Side-chain swaps in an antibody Fv directed at an Hpt domain-containing protein

The surface covered by the antibody lay mainly on the N-terminal segment and first helix of an Hpt domain-containing protein from Enterobacterales, and extended to a turn between two later helices. Binding was judged throughout from computed structures, and neither structures nor outcomes were measured.

Target sequence: MSDPSFFQRFYVALEAYLQQAETEVRNGNLSAACKIAHKMLGLCQLFGTAEQTALCEQAENSQSLPNLRMILGDLRKMLTDNKSDRQ

Starting Fv: VH: EVKLVESGGGLVKPGGSLKLSCAASGFTFSSYLMSWVRQTPEKRLEWVVSIAPQGNANYLDSVKGRFTVSRDNARNILYLQMTSLRSEDTAMYFCARIQINFGSGIVGMDVWGAGTSVTVSS VL: DVLMTQTPLSLPVSLGDQASISCRSSQTLQYSNGNNYLDWFLQKPGQSPKLLIYKASNRASGVPDRFSGSGSGTDFTLKISRVEAEDLGVYYCFQDMQDPLTFGGGTKLEIK

Computed backbone of the complex, before any changes:
């Protein structure tokens, strides 16, 4: 079976989950967003950094949409850097 | 400033063992995927293994069970333990940093060391 | 395994010429997100490989704009618009779409 690259698959999936979680927050769906954050946590435990993993853990345990929005924003900023990761 | 330095290569007989090291400096080593890539005497490049920041690894099938990658994030060292070495493992071994852009996937192996030579010969 | 076939094997050029190197893969390198996971490396004599192009068409940091990558799916091209002496060496394509990750066999760029 010609599966996508092991690490490529996980990083693309992490972006897809983050986008979905952001959408659920915009739609007011705290429980759904936290469930998605749980899936993100599993990916970060496998191939993310300790800091990314900690943010995902905070996200899945969030009890308010404003707080969760802030945590997801921090995750996106940490993971998306148009200049600092290019040489 | 960003630098990778391999060491531990040498001449070894078939069936032997060797442990390679890669010392990293000038960047936050613990935040990057790392890889070993080898170049045969015929100048072919072959990916060997990649390892995530927290230790999860994926290997070329022909080295599974014989090679073990590990990393010491506190000391900024990447290792490759090779056992049951074969003549086809003869190559220059490079360590490389894998750059990731979240949302875009893997950017590529953007920093390489100079390599360390492994010769497996009877 | 994804077979990566480069042509030509050797490419003699004069300084200032355009050079074009082809890389073909036995399977698509385009993922469902639209990205083509094909990289180009240059290995200058006596040096380790250096990343030139990632995801088919994006220049790595510090790479001159005379280098451009194009193509999608299974057919990819690296072009050098005006070859300079510092461009000599062996060019490798590389796929990061499917395990095992694989390189092309190389194209040697040399001055006539």
């Amino acid at each position: 079976m010609s599966d996508p690259s092991f690490f490529q698959r996980f990083y693309v999936a992490l972006e897809a989950y983050l986008q979905q979680a952001e959408t659920e927050v915009r739609n007011g769906n705290l429980s759904a967003a936290c469930k998605i954050a749980h899936k993100m946590l599993g990916l970060c435990q496998l191939f993310g950094t300790a800091e990314q993993t900690a943010l995902c853990e905070q996200a899945e345990n969030s009890q308010s949409l404003p707080n969760l929005r802030m945590i997801l924003g921090d995750l996106r900023k940490m993971l998306t850097d148009n200049k600092s990761d290019r040489q | 400033e960003v630098k990778l330095v391999e060491s531990g290569g040498g001449l070894v007989k078939p069936g032997g063992s060797l442990k390679l090291s890669c010392a990293a400096s000038g960047f936050t080593f613990s935040s990057y995927l790392m890889s070993w890539v080898r170049q045969t005497p015929e100048k072919r490049l072959e990916w060997v293994v990649s390892i995530a920041p927290q230790g999860n690894a994926n290997y070329l099938d022909s080295v599974k069970g014989r090679f073990t990658v590990s990393r010491d994030n506190a000391r900024n060292i990447l290792y490759l333990q090779m056992t049951s070495l074969r003549s086809e493992d003869t190559a220059m071994y490079f360590c490389a940093r894998i750059q990731i852009n979240f949302g875009s996937g893997i950017v590529g192996m953007d920093v390489w060391g100079a390599g360390t030579s492994v010769t497996v010969s009877s | 395994d994804v077979l990566m076939t480069q042509t030509p094997l050797s490419l003699p050029v004069s300084l200032g010429d355009q050079a074009s190197i082809s890389c073909r893969s036995s399977q698509t390198l385009q993922y469902s997100n639209g990205n083509n996971y094909l990289d180009w490396f240059l290995q200058k004599p006596g040096q380790s490989p250096k990343l030139l192009i990632y995801k088919a068409s994006n220049r790595a940091s510090g790479v001159p704009d005379r280098f451009s990558g194009s193509g999608s799916g299974t057919d990819f091209t690296l072009k050098i618009s005006r070859v300079e002496a510092e461009d000599l060496g062996v060019y490798y394509c590389f796929q990061d779409m499917q395990d095992p990750l694989t390189f092309g066999g190389g194209t040697k760029l040399e001055i006539k």

Residues were numbered sequentially along each chain. At the start, CDR-H2 covered target F6, F7 and the turn around G48, while CDR-H3 lay along the helix carrying target Y11 and L14. The light chain met the target between S2 and V12.

Trial 1 introduced light-chain N33G/Y37R, and predicted affinity was essentially unchanged. The arginine rested against target Q8 as the tyrosine had, while the glycine gave up only a glancing contact with target V12. Heavy-chain contacts were both gained and lost, perhaps offsetting one another. The starting Fv remained the working design.

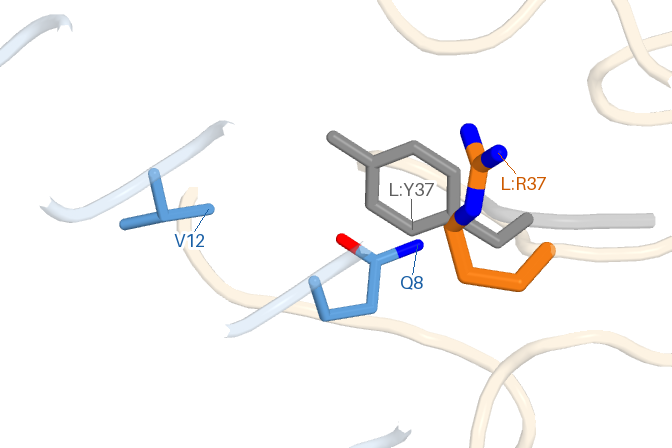
Light-chain Y37R near target Q8 and V12, with the old side chain in gray, the new one in orange and target residues in blue. Only one of the repeated predictions is pictured each time, with dashes for its possible hydrogen bonds; the text goes by what most predictions agree on, which may be fewer bonds.

In trial 2, heavy-chain I100V made no appreciable difference to predicted binding and was not kept. Both side chains lay against target Y11, suggesting that the extra carbon of isoleucine added little.

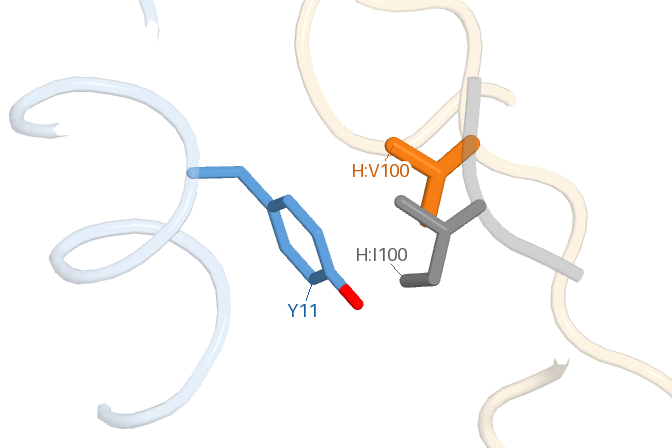
Heavy-chain I100V beside target Y11.

Trial 3 combined heavy-chain Q99R/light-chain D96S, and predicted affinity increased. The glutamine had lacked a stable partner, whereas the arginine lay against target R86, despite their like charges. The aspartate had hydrogen-bonded to target S5 and, through its own backbone, to target Q8; the serine bonded to Q8 through its side chain. A small, neutral hydroxyl may have suited this site better than a carboxylate, which is costly to bury, but neither swap was tested alone. Both entered the working design.

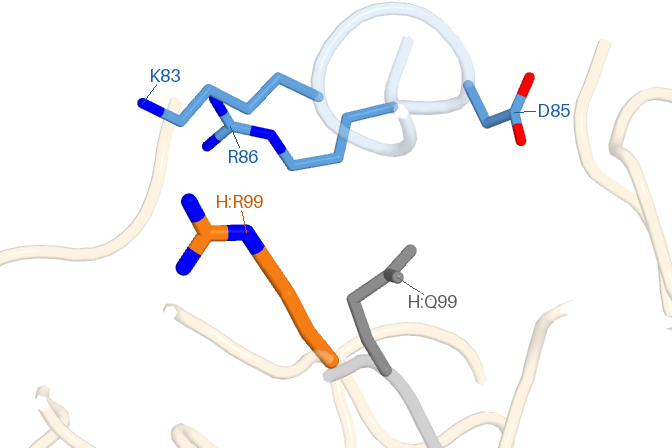
Heavy-chain Q99R with target K83, D85 and R86.

Light-chain L101V, in trial 4, was predicted to improve binding and was carried forward. The leucine had only grazed target S5, but the valine packed against target F7. The pose shifted: heavy-chain L33 left target F7, heavy-chain S50 moved from target F7 to F6, and heavy-chain N56 gained a hydrogen bond to the backbone of target L46. The shorter side chain plausibly let the F7 ring settle closer to CDR-L3.

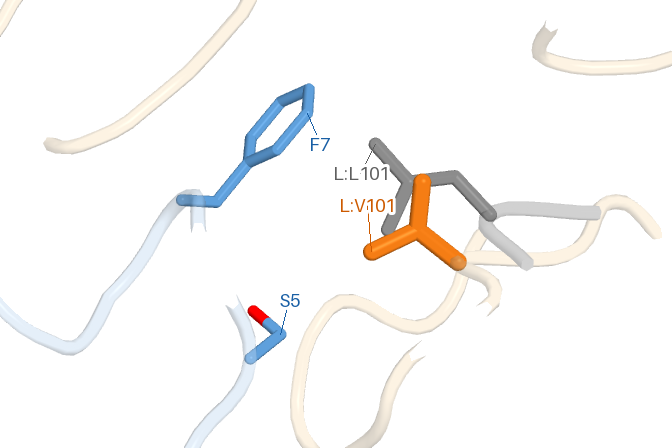
Light-chain L101V with target S5 and F7.

Trial 5 tested heavy-chain P53R, which sharply decreased predicted affinity and was discarded. The proline had fitted against target G48 and T49. The arginine could not be placed reliably, so its contacts were unknown; a long, charged residue may simply have been a poor substitute for a compact, rigid one at this turn.

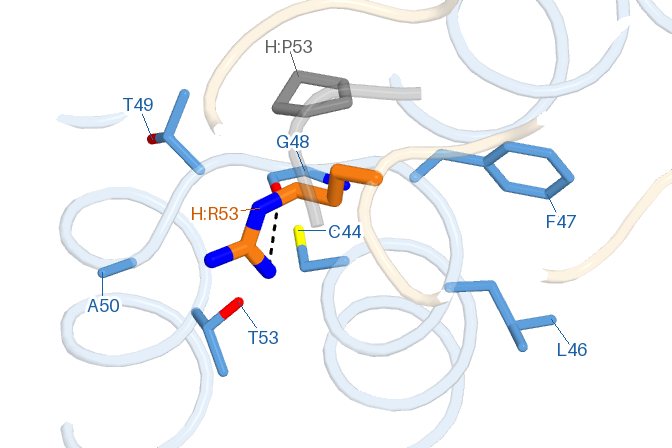
Heavy-chain P53R near target F47, G48 and T49.

With light-chain Y31H/S96R in trial 6, predicted affinity decreased, and the working design stood. The tyrosine had spanned target P4 and V12, while the smaller histidine reached only P4. The arginine made backbone hydrogen bonds to target S5 and Q8 but lacked the serine's side-chain bond and packing with Q8. Either loss could have contributed.

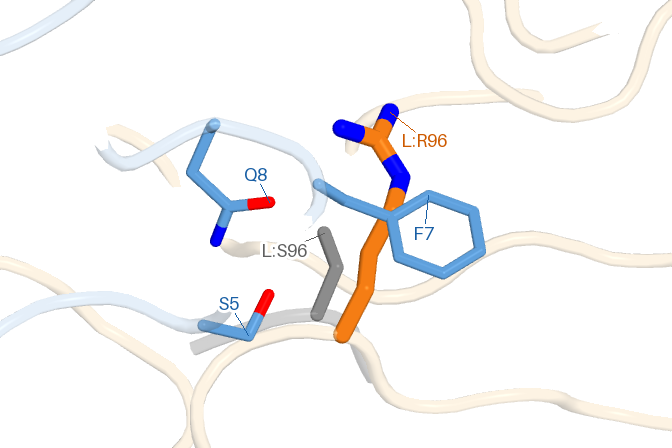
Light-chain S96R with target S5, F7 and Q8.

In trial 7, heavy-chain F102R/light-chain S96N was predicted to impair binding severely. The phenylalanine had nestled among target Y11, L14, E15 and L79, with a main-chain hydrogen bond to L79. The arginine instead met target T80 and formed a salt bridge with D81. The asparagine still hydrogen-bonded to target S5 and Q8 but no longer packed against F7 or Q8. Vacating a largely hydrophobic patch was a likely cost, although the two effects could not be separated. Neither swap was retained.

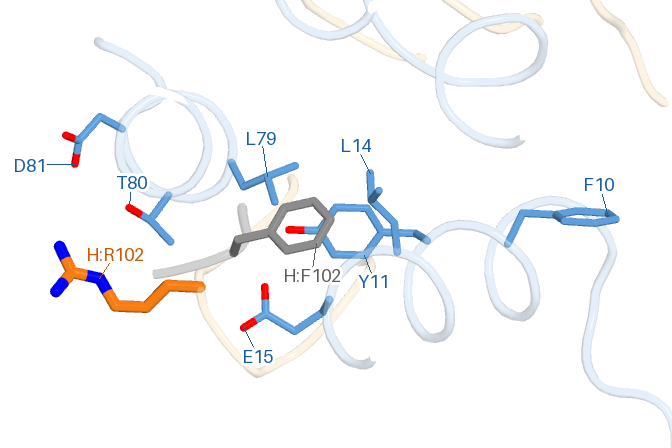
Heavy-chain F102R with target Y11, L14, L79, T80 and D81.

Trial 8 paired heavy-chain N56W/light-chain M97Y, and predicted affinity decreased greatly, so the pair was dropped. The tryptophan added contact with target F47 but lost the asparagine's hydrogen bond to the backbone of target L46. The tyrosine preserved the methionine's main-chain bond to target S5 and also reached P4. Elsewhere, heavy-chain F102 lost its bond to target L79. Extra aromatic packing apparently did not compensate for the disturbed hydrogen bonds.

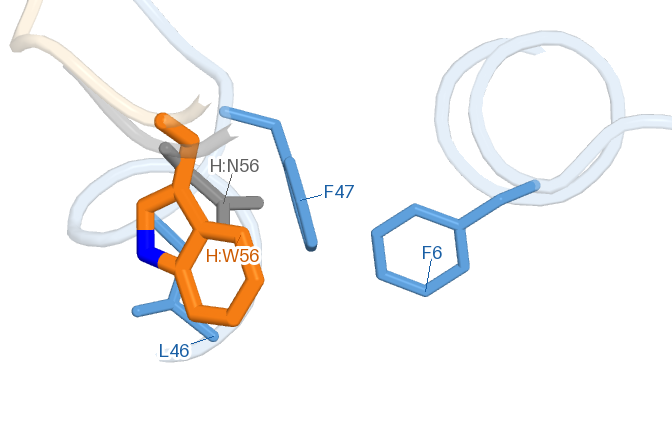
Heavy-chain N56W beside target F6, L46 and F47.

Heavy-chain V107S/light-chain D99I, in trial 9, brought a large decrease in predicted affinity and was set aside. The valine had leaned on target Q8 and Y11, whereas the serine held no lasting contact. The isoleucine packed against target F6 and F7 but could not reproduce the aspartate's hydrogen bond to the F6 backbone, and the pose moved. The pair may have put polarity where packing was needed, and hydrocarbon where a backbone group needed a partner.

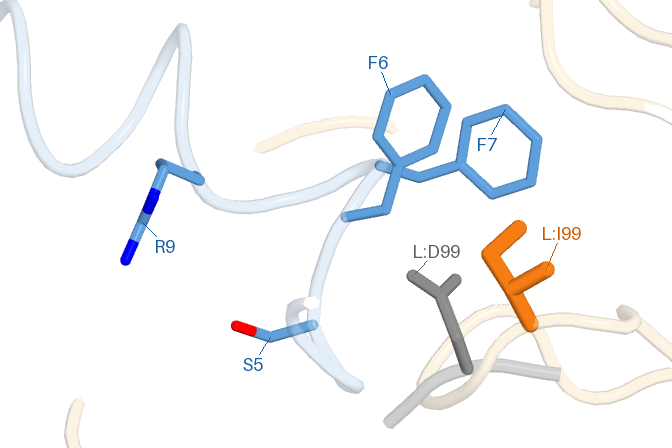
Light-chain D99I with target S5, F6, F7 and R9.

Trial 10 introduced heavy-chain L33W/F102N, which was predicted to impair binding and was not adopted. Where the leucine had only brushed the target, the tryptophan engaged target F6, F10, Y11 and F47 and hydrogen-bonded to the F47 backbone. The asparagine, however, abandoned the phenylalanine's patch and touched only target T80. This again suggested a need for hydrophobic bulk at heavy-chain position 102, though that position was never changed alone.

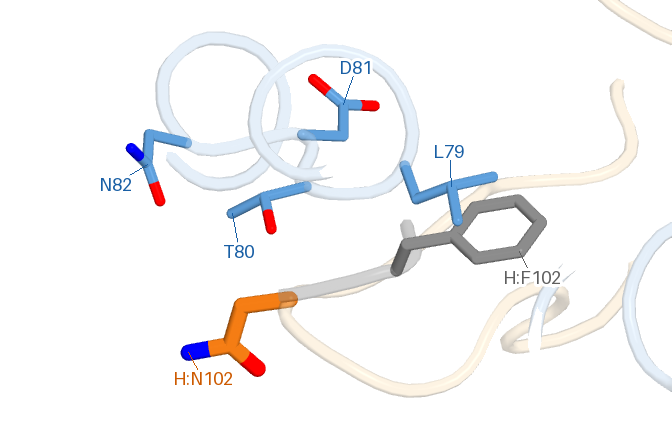
Heavy-chain F102N near target L79, T80 and D81, with the old binder laid onto the new pose.

In trial 11, heavy-chain N58V/G103S decreased predicted affinity, leaving the working design as it was. The valine contacted target F6 as the asparagine had, and the serine lost the glycine's faint contact with target T80. These local changes did not explain the result. Replacing glycine may have altered the shape of CDR-H3, since heavy-chain V107 also withdrew from target Q8.

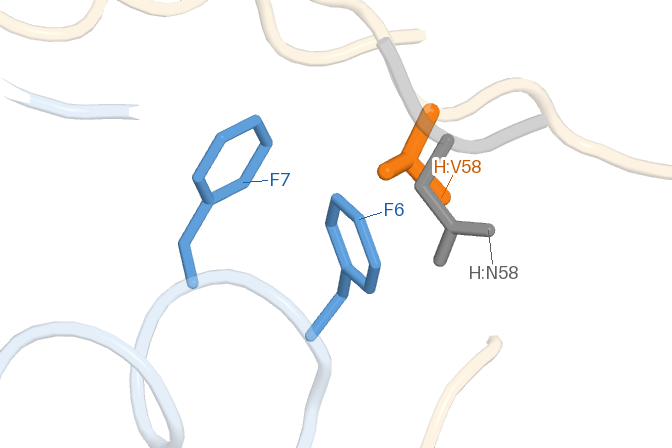
Heavy-chain N58V beside target F6 and F7.

Light-chain Y31N/S61G followed in trial 12 and was predicted to impair binding. The asparagine exchanged the tyrosine's packing against target P4 and V12 for a hydrogen bond to Q8, while light-chain position 61 had no persistent contact before or after. Both replacements of the tyrosine had thus lost target V12, consistent with a role for the ring's reach, although each came with a second swap. The pair was not kept.

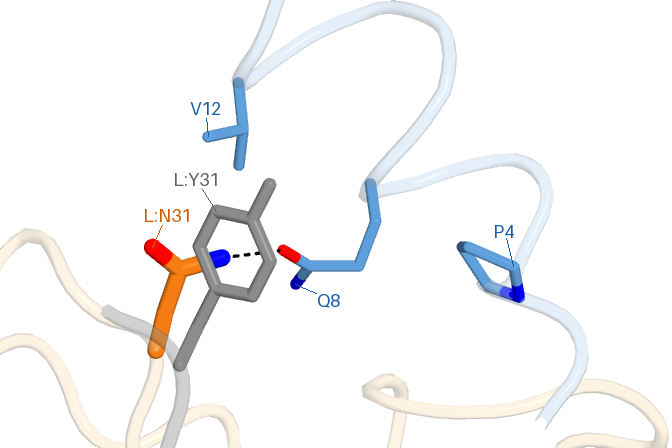
Light-chain Y31N with target P4, Q8 and V12.

Trial 13 made the swap heavy-chain G105F; predicted affinity decreased, and the glycine stayed. Both residues merely skimmed target Y11, so the contacts offered no explanation. Glycine permits backbone angles that other residues disfavor, which may have mattered in this loop.

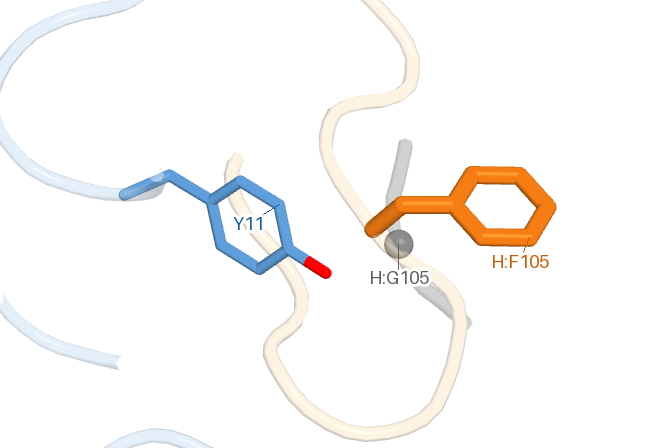
Heavy-chain G105F near target Y11.

With heavy-chain I51K/light-chain S61I in trial 14, predicted affinity decreased steeply, and both swaps were rejected. The heavy-chain isoleucine had been at the margin of target F6, and neither the old serine nor either new residue engaged the target consistently. Nearby, heavy-chain N56 traded its packing and side-chain bond with target L46 for a main-chain bond. The effect was probably indirect, perhaps from a charge unsettling the base of CDR-H2.

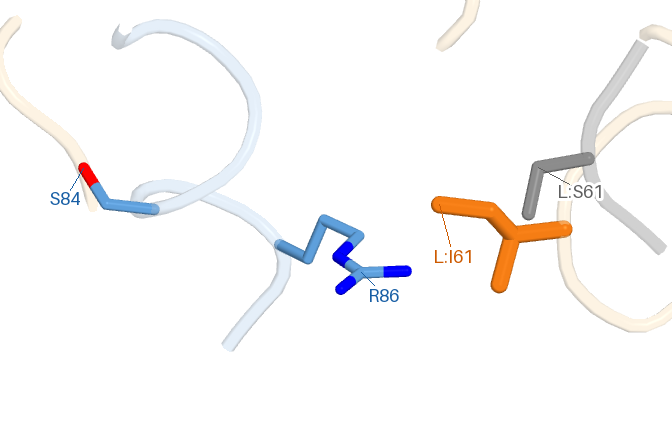
Light-chain S61I with target S84 and R86.

Heavy-chain N101Y, in trial 15, was predicted to impair binding and was not carried forward. The tyrosine retained the asparagine's contact with target D81 and added a hydrogen bond to target R86, but neighboring heavy-chain F102 lost its main-chain bond to target L79. The new bond may have come at the expense of a more useful one.

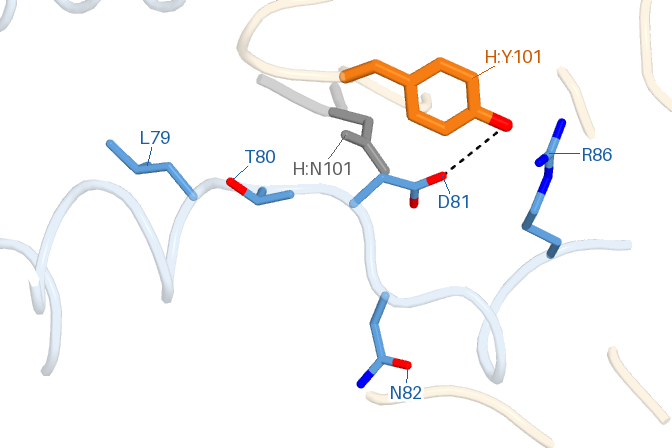
Heavy-chain N101Y with target L79, D81 and R86.

In trial 16, heavy-chain Q54K strongly decreased predicted affinity and was discarded. The glutamine had hydrogen-bonded to the backbone of target C44, G48 and T49 and to the side chain of T53. The lysine kept only the T53 bond. An amide both donates and accepts hydrogen bonds, whereas lysine's ammonium group only donates, which probably made it a poorer match for the turn.

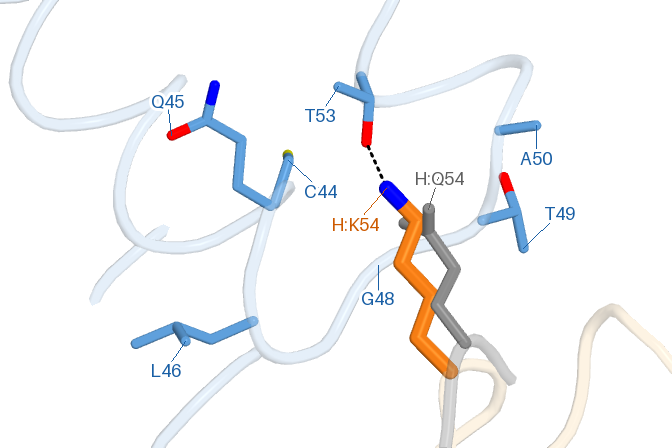
Heavy-chain Q54K with target C44, G48, T49 and T53.

The best design overall was the working design reached in trial 4, carrying heavy-chain Q99R and light-chain D96S/L101V. Its predicted affinity was greatly increased over the start, although its interface was modelled with only moderate confidence. In this complex, heavy-chain R99 formed salt bridges with target D81 and D85, a more favorable setting than its earlier position beside target R86.

Final Fv: VH: EVKLVESGGGLVKPGGSLKLSCAASGFTFSSYLMSWVRQTPEKRLEWVVSIAPQGNANYLDSVKGRFTVSRDNARNILYLQMTSLRSEDTAMYFCARIRINFGSGIVGMDVWGAGTSVTVSS VL: DVLMTQTPLSLPVSLGDQASISCRSSQTLQYSNGNNYLDWFLQKPGQSPKLLIYKASNRASGVPDRFSGSGSGTDFTLKISRVEAEDLGVYYCFQSMQDPVTFGGGTKLEIK

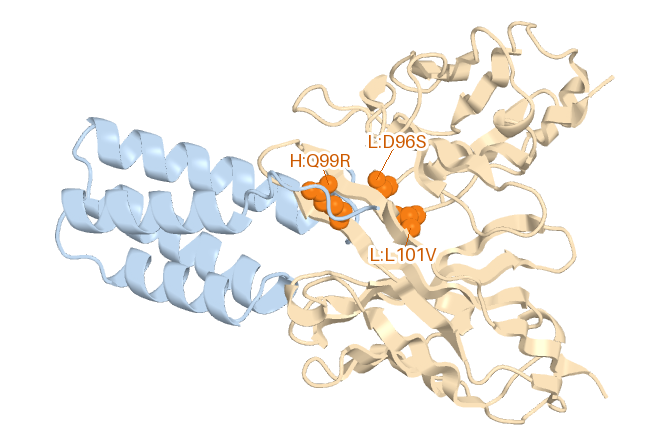
The whole final complex, with the target in pale blue, the binder in pale orange and side chains that differ from the start as orange spheres.

Taken together, the predictions favored a binder that enclosed the target's aromatic residues while satisfying the adjacent backbone. Around target F7 and Q8, they favored compact side chains, namely light-chain V101 and, less certainly, light-chain S96. At the turn around target G48, single swaps supported the rigid ring of heavy-chain P53 and the amide of heavy-chain Q54. Paired swaps pointed more tentatively to aromatic rings at heavy-chain 102 and light-chain 31, a nonpolar residue at heavy-chain 107, polar partners for the target backbone at heavy-chain 56 and light-chain 99, and arginine at heavy-chain 99 facing the target's acidic tail residues. The predictions disfavored positive charge in CDR-H2, replacement of the heavy-chain glycines at 103 and 105, and bulky residues that gained contacts while displacing hydrogen bonds to the target backbone.